# Antibody Fv variants against Arabidopsis At4g17700

The target is At4g17700, an uncharacterized protein from Arabidopsis thaliana. The site combines an N-terminal helix with nearby strands and loops, and presents acidic, basic and hydrophobic side chains. All structures and binding effects here are computed, not measured, and may be mistaken.

Target sequence: MEEYEFLVRVREAGGFDIEHLMDTKPSSCVIGCREFDNNDDYNAHIVLFARMGIHKYNMIQGTNLQLSCVEKYNYRSPRVYSAFYITLIAKDPDACNSLVTFQTRVVEEGFNMTKLSCNIARPKPGPQENAALPRHSVDLEPVDVFYKGSLPEWPPEDAFNDNI

Starting Fv: VH: EVQLVESGGGVVQPGRSLRLSCSASGFRFSDWAMSWVRQAPGKGLEWVAYIRYEGSNKTYADSVKGRFTISRDNSKNTLFLQMDSLRPEDTGVYFCAREHDYNWFDYWGQGTPVTVSS VL: DIQMTQSPSSLSASVGDRVTITCRASQGIYNYLTWYQQTPGKAPKLLIYDASNLETGVPSRFSGSGSGTDYTFTISSLQPEDIATYYCQQYYNLPYTFGQGTKLQIT

Modelled complex:
Amino acid sequence: MEEYEFLVRVREAGGFDIEHLMDTKPSSCVIGCREFDNNDDYNAHIVLFARMGIHKYNMIQGTNLQLSCVEKYNYRSPRVYSAFYITLIAKDPDACNSLVTFQTRVVEEGFNMTKLSCNIARPKPGPQENAALPRHSVDLEPVDVFYKGSLPEWPPEDAFNDNI
Amino acid sequence: EVQLVESGGGVVQPGRSLRLSCSASGFRFSDWAMSWVRQAPGKGLEWVAYIRYEGSNKTYADSVKGRFTISRDNSKNTLFLQMDSLRPEDTGVYFCAREHDYNWFDYWGQGTPVTVSS
Amino acid sequence: DIQMTQSPSSLSASVGDRVTITCRASQGIYNYLTWYQQTPGKAPKLLIYDASNLETGVPSRFSGSGSGTDYTFTISSLQPEDIATYYCQQYYNLPYTFGQGTKLQIT
């Protein structure tokens, strides 16, 4: 299978739950799946991206979700571009600290975090909403459909002193 | 700043060949996938060919398969399009464009015109 | 191949008008869509990628939205320098394909 054909399958699956595709991954593919590990050298970046997604969702929806932990992330990193599909657990203080599985996609363009964007930030769809993504799922809506204000504030620079 | 400058276009008869070049500067060329896109006079855009940053992964539009060859020389920051067995329908302006490897084109050259006619 | 149908093919509007251009894909493209601006005699310029993300340096009057097969490009307040032909392009799958273009003129 050529890498582009595999990429299309990943795109069709939505990027967050692709473990069932990995047995067909071409050699030298730039797509990876990782369970989150606090000892990973990239941990600070993934936590930053998770918080960015939660913050954007909170701004758009008027909620107060807080990051509890990151579960896993999938990535595609062809040199000057990286896309991260992060699955995390958020806590809702306004709902008795209930836990919500949450998904966010963050794209890094260029070097040294020159430009970051978040284009998916949502509670994970339930099983009855999606055995496969429907053609018109809410996660296909552009992020600006949920956007109600100025861009989220950037975390303090010391929050990721071991940046790229 | 990013610059892409195409050259090598001209007027040729059907069945002849041309070789287009695209000179890149202002970025690390070897990190970027590249494509050629053409535009017939008064018409829209048509993707022609793709080459990955390492130079071995290539894909062509069906209309040019077997006639056109994309290549790159990363040591010279240059992209090439060898166009053989040219047809009148290949007439147009040819742009090189850089891409985030199967993603969007963020910079385009100014184009080089190719005319194939008797 | 994924066909991209763009409408209208041409459009005239006055300075200050809201302009809307639509693009329909022959199948779902999951927001893998760009909008380009091409002024006469020049190369295309990227305005919007991922259906709704504004490229750096592009004025905020430009926006994009949509999902599935249906995508919309909007200029909130038309300016004289916006005279151009506008193209959508999908990059969900190869071959990359473009809409036929919308020629925008100012009355």

Binder residues carry the prefix H: (heavy chain) or L: (light chain), and target residues carry none. Numbering is sequential along each chain and follows no antibody scheme. Each mutant is built on and compared with the reference, the best design so far.

In the starting Fv, CDR-H1 and CDR-H2 meet the P78–V80 loop, CDR-H3 spans the helix and the strand residues R76, Y81 and E109, and CDR-L3 lies against Y4, V8 and R11.

## H:T59->D

The predicted binding call for H:T59->D is a large loss. H:T59, in CDR-H2, has no consistent partner, and the mutant cannot be placed reliably on the target. Repulsion from the acidic E2 and E3 is a possible cause, though no contacts are available to confirm it. The starting Fv remains the reference.

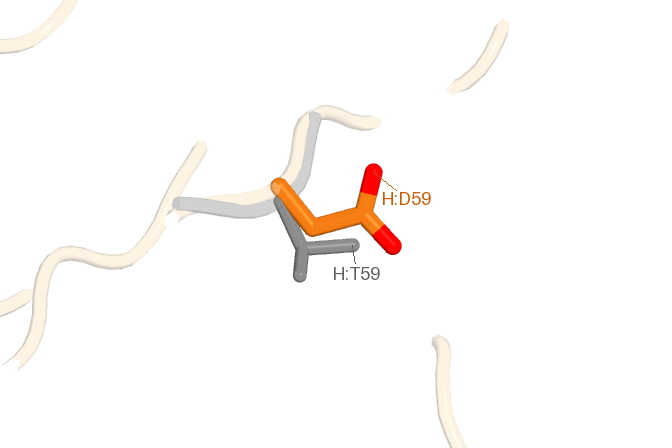
H:T59->D with the old binder laid onto the new pose, the old side chain gray and the new orange; target residues, blue in close-ups, are too distant to draw. Each close-up shows one of several predicted models, with close polar atoms joined by dashes; some don't hold up in repeat predictions, and the text doesn't count them.

## H:R52->K and H:T59->F

In terms of predicted binding, H:R52->K with H:T59->F is about level with the reference. In CDR-H2, lysine keeps the salt bridge to E3, avoids arginine's close approach to the positive R76, and hydrogen-bonds to the S28 backbone. H:F59 gains contact with Y4. However, the Fv shifts, and the hydrogen bonds from H:S30 to R79 and from L:Y49 to E109 and K115 disappear. Gains and losses may cancel, and the pair is not kept.

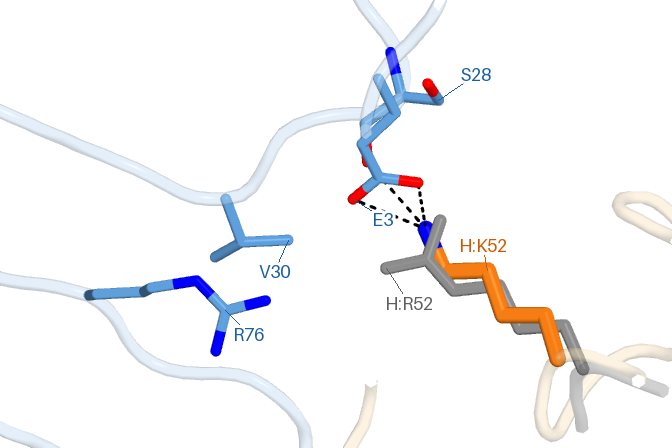
H:R52->K with target residues E3, S28, V30 and R76.

## H:N57->A and H:D101->S

H:N57->A with H:D101->S seems to diminish predicted affinity greatly. H:N57 in CDR-H2 has no stable contact, whereas H:D101 in CDR-H3 holds R76 through a salt bridge and a backbone hydrogen bond and rests against P78. The mutant has no dependable binding orientation. Losing the charge pair is the likelier cause, but neither mutation is tested alone. Both are discarded.

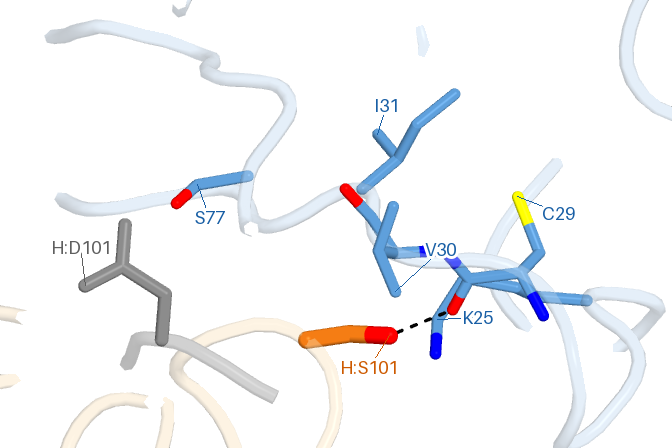
H:D101->S, with the old binder laid onto the new pose, beside target residues K25, C29, V30, I31 and S77.

## H:Y102->I and L:N93->V

The affinity of the mutant carrying H:Y102->I and L:N93->V is estimated to be lower than that of the reference. Like tyrosine, H:I102 in CDR-H3 touches Y4 and L7 and makes a backbone hydrogen bond to R11. L:V93 in CDR-L3 likewise retains contact with V8. The Fv shifts, gaining contacts elsewhere while CDR-H1 loses part of its hold on R79. The local contacts do not explain the decline, and neither mutation is retained.

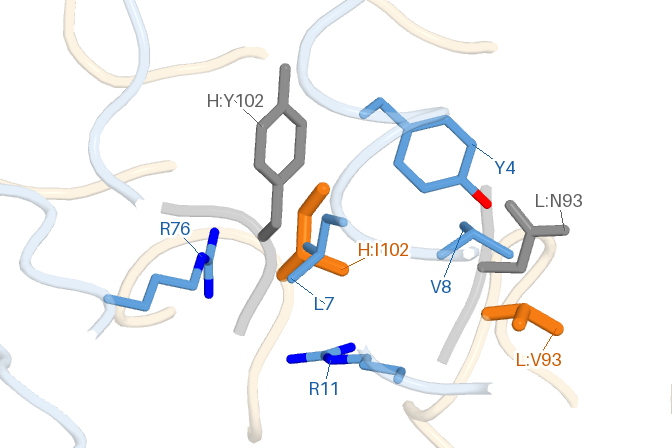
H:Y102->I and L:N93->V with target residues Y4, L7, V8, R11 and R76.

## H:T59->Y and H:H100->R

Engineered into the reference, H:T59->Y and H:H100->R are predicted to tighten binding slightly. Tyrosine reaches surface that threonine does not, lying against E2 and Y4 and hydrogen-bonding to E2. In CDR-H3, histidine touches only Y81, while arginine adds V80 and a salt bridge to E109.

As the Fv shifts, H:N57 and H:Y102 gain hydrogen bonds to E3, but L:Y49 loses its bonds to E109 and K115, and L:D50 its salt bridge to R105. This trade may explain the small margin, which cannot be assigned to either mutation alone. The double mutant becomes the reference.

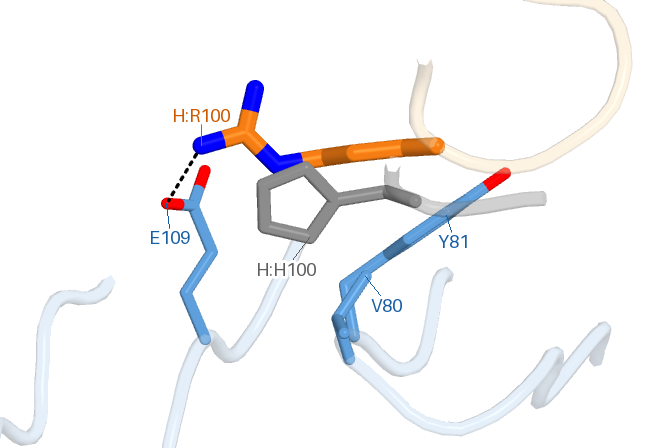
H:H100->R with target residues V80, Y81 and E109.

## H:N103->M

Binding is modelled for H:N103->M, which hurts it. This CDR-H3 asparagine hydrogen-bonds to R11 and Y81, whereas methionine only leans on Y81. H:Y53 also loses contact with P78. The contacts recovered elsewhere apparently do not make up for the missing hydrogen bonds, and the reference is unchanged.

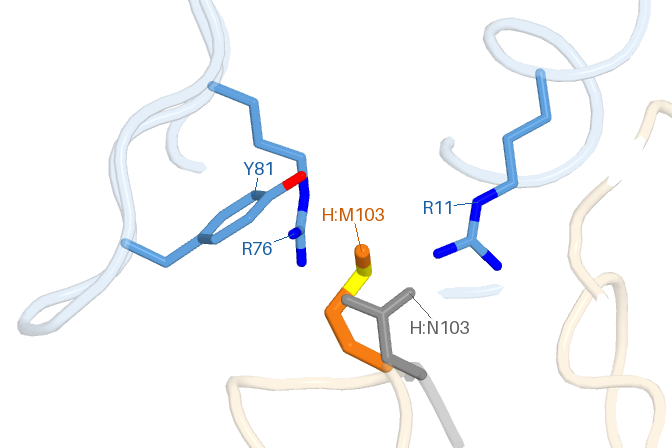
H:N103->M with target residues R11, R76 and Y81.

## H:R100->H and L:Y32->F

The computed binding call for H:R100->H with L:Y32->F is a large loss. The first mutation removes the arginine that pairs with E109, and the second takes the hydroxyl from a CDR-L1 ring lying against R11. No reliable complex emerges. Because the starting Fv docks with H:H100, histidine alone need not account for the result. Neither mutation is carried forward.

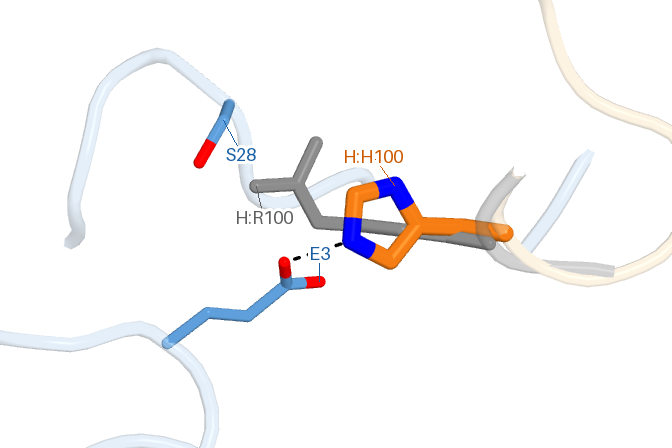
H:R100->H, with the old binder laid onto the new pose, beside target residues E3 and S28.

## H:N103->E

In terms of predicted binding, H:N103->E is an improvement over the reference. Glutamate gives up asparagine's hydrogen bond to R11 but keeps the one to Y81 and also packs against that residue. Since methionine touches Y81 too, the benefit plausibly comes from combining reach with a hydrogen-bond acceptor. Negative charge may also suit the nearby arginines, although no salt bridge appears in this model. The mutant becomes the reference.

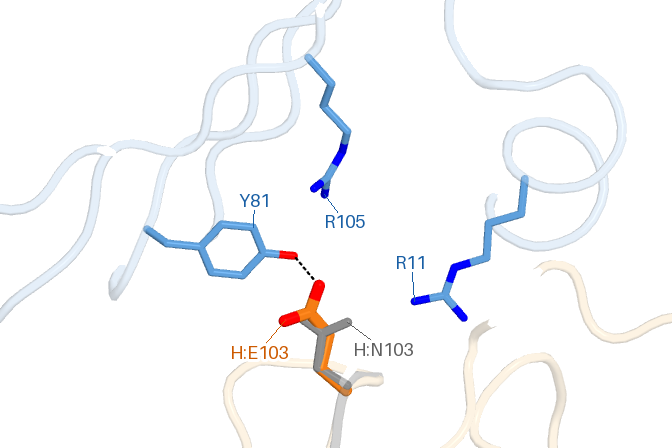
H:N103->E with target residues R11, Y81 and R105.

## H:R52->M

H:R52->M seems to diminish modelled affinity. Arginine forms a salt bridge with E3 and a hydrogen bond to the S28 backbone, while neutral methionine only grazes E3. The Fv shifts, and H:N57 and H:Y102 also lose their hydrogen bonds to E3. New salt bridges from H:D31 and H:E54 to R79 appear not to compensate, and the mutation is dropped.

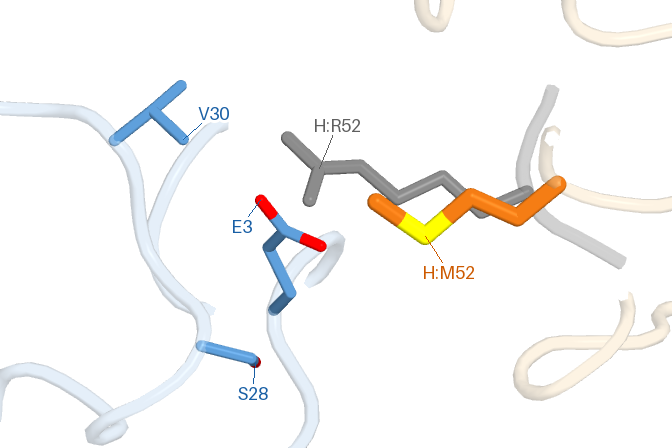
H:R52->M with target residues E3, S28 and V30.

## H:R52->A

The H:R52->A mutant's affinity is estimated to be lower than that of the reference. Alanine reaches neither E3 nor S28. At R79, a salt bridge from H:D31 is gained and the backbone hydrogen bond from H:S30 is lost. That long and short neutral side chains both fall behind suggests that charge matters here. The reference stands.

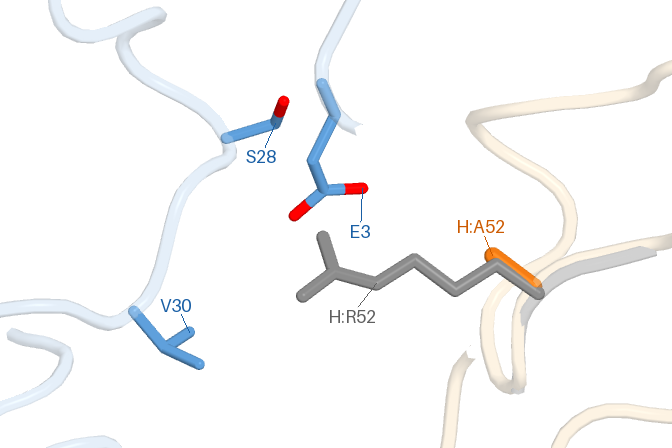
H:R52->A with target residues E3, S28 and V30.

## H:R52->K

Engineered into the reference, H:R52->K is predicted to tighten binding slightly. Lysine gives up the bond to S28 but keeps the E3 salt bridge and lies against that glutamate. H:Y59 gains a hydrogen bond to the E3 backbone as H:N57 loses its bond to E3. The slimmer cation may fit a little better. Its earlier level result came alongside H:F59 and a different CDR-H3, so context may matter. This mutant becomes the reference.

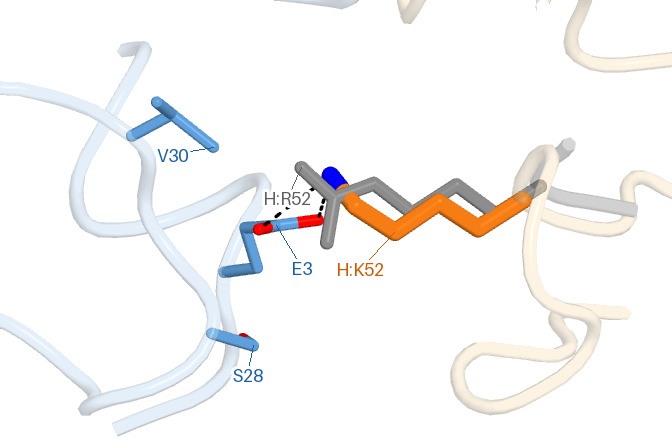
H:R52->K with target residues E3, S28 and V30.

## H:D31->Q

Binding is modelled for H:D31->Q, which neither helps nor hurts appreciably. At this CDR-H1 position both side chains rest against R79, suggesting that the negative charge is dispensable in this background. Added contacts elsewhere, including a salt bridge from H:E103 to R135, bring no clear advantage. Aspartate is retained.

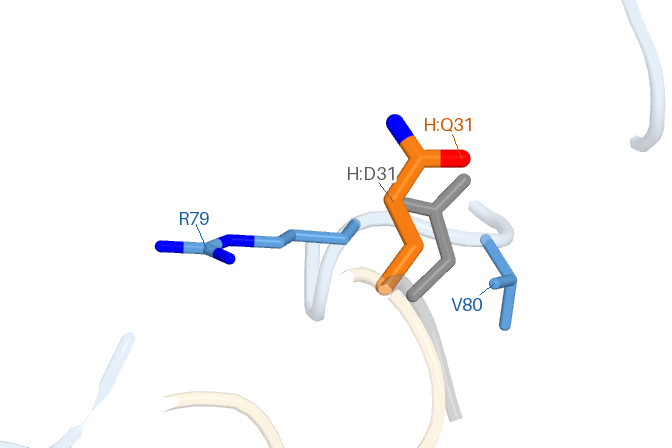
H:D31->Q with target residues R79 and V80.

## H:D31->W

The predicted binding call for H:D31->W is a large loss. A bulky indole replaces the small side chain beside R79, and the Fv finds no well-defined placement. Given that neutral glutamine is tolerated, size or hydrophobicity is a likelier cause than lost charge. The mutation is discarded.

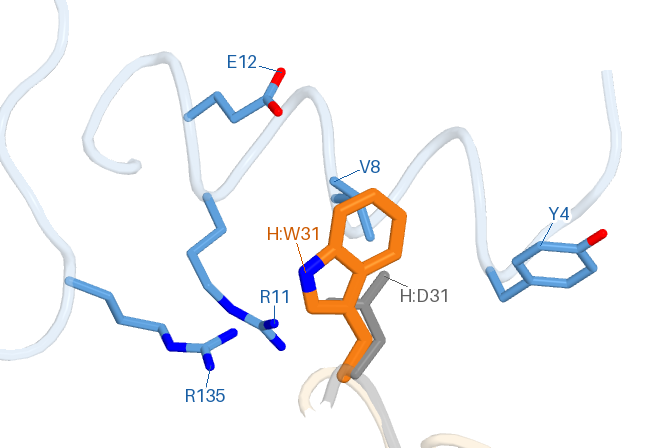
H:D31->W, with the old binder laid onto the new pose, beside target residues Y4, V8, R11, E12 and R135.

## H:K52->T

In terms of predicted binding, H:K52->T is a large step backward from the reference. Threonine loses both the salt bridge and the packing with E3. H:Y59 also lets go of E2, and H:S30 of R79. The result again points to a need for positive charge, and the loss at E2 may add to the penalty. Lysine stays.

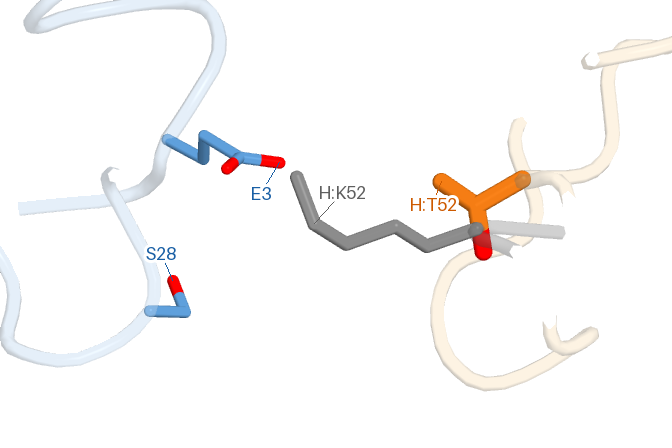
H:K52->T with target residues E3 and S28.

## The design with H:R52->K, H:T59->Y, H:H100->R and H:N103->E

The best design of the series carries these four mutations. It is predicted to bind far better than the starting Fv, with moderate confidence in the modelled interface.

Final Fv: VH: EVQLVESGGGVVQPGRSLRLSCSASGFRFSDWAMSWVRQAPGKGLEWVAYIKYEGSNKYYADSVKGRFTISRDNSKNTLFLQMDSLRPEDTGVYFCARERDYEWFDYWGQGTPVTVSS VL: DIQMTQSPSSLSASVGDRVTITCRASQGIYNYLTWYQQTPGKAPKLLIYDASNLETGVPSRFSGSGSGTDYTFTISSLQPEDIATYYCQQYYNLPYTFGQGTKLQIT

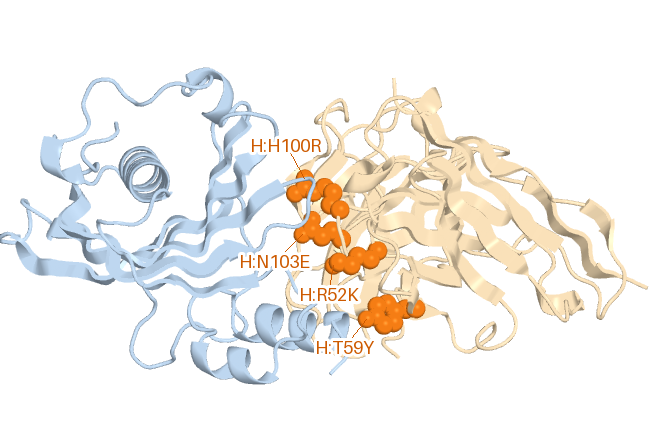
The whole final complex, with the target pale blue, the binder pale orange and side chains that differ from the start as orange spheres.

## What the target wants from a binder

At the target's acidic N-terminus, the predictions favor a cation at H:52 to pair with E3, with lysine slightly ahead of arginine. They favor H:Y59 against E2 and Y4 together with H:R100 against V80, Y81 and E109, although these two are supported only as a pair. At H:103 they prefer a polar side chain that hydrogen-bonds to Y81, and glutamate is the best of those tried.

The rest of the modelled interface relies on H:D101 at R76, H:Y102 and CDR-L3 along the helix, CDR-H1 and H:Y53 on the P78–V80 loop, and L:Y32 and L:D50 near R135. Position H:31 accepts aspartate or glutamine.

The predictions disfavor neutral residues at H:52, aspartate at H:59, methionine at H:103 and tryptophan at H:31. They also advise caution in replacing H:D101, H:Y102 or L:Y32, though that evidence comes only from double mutants.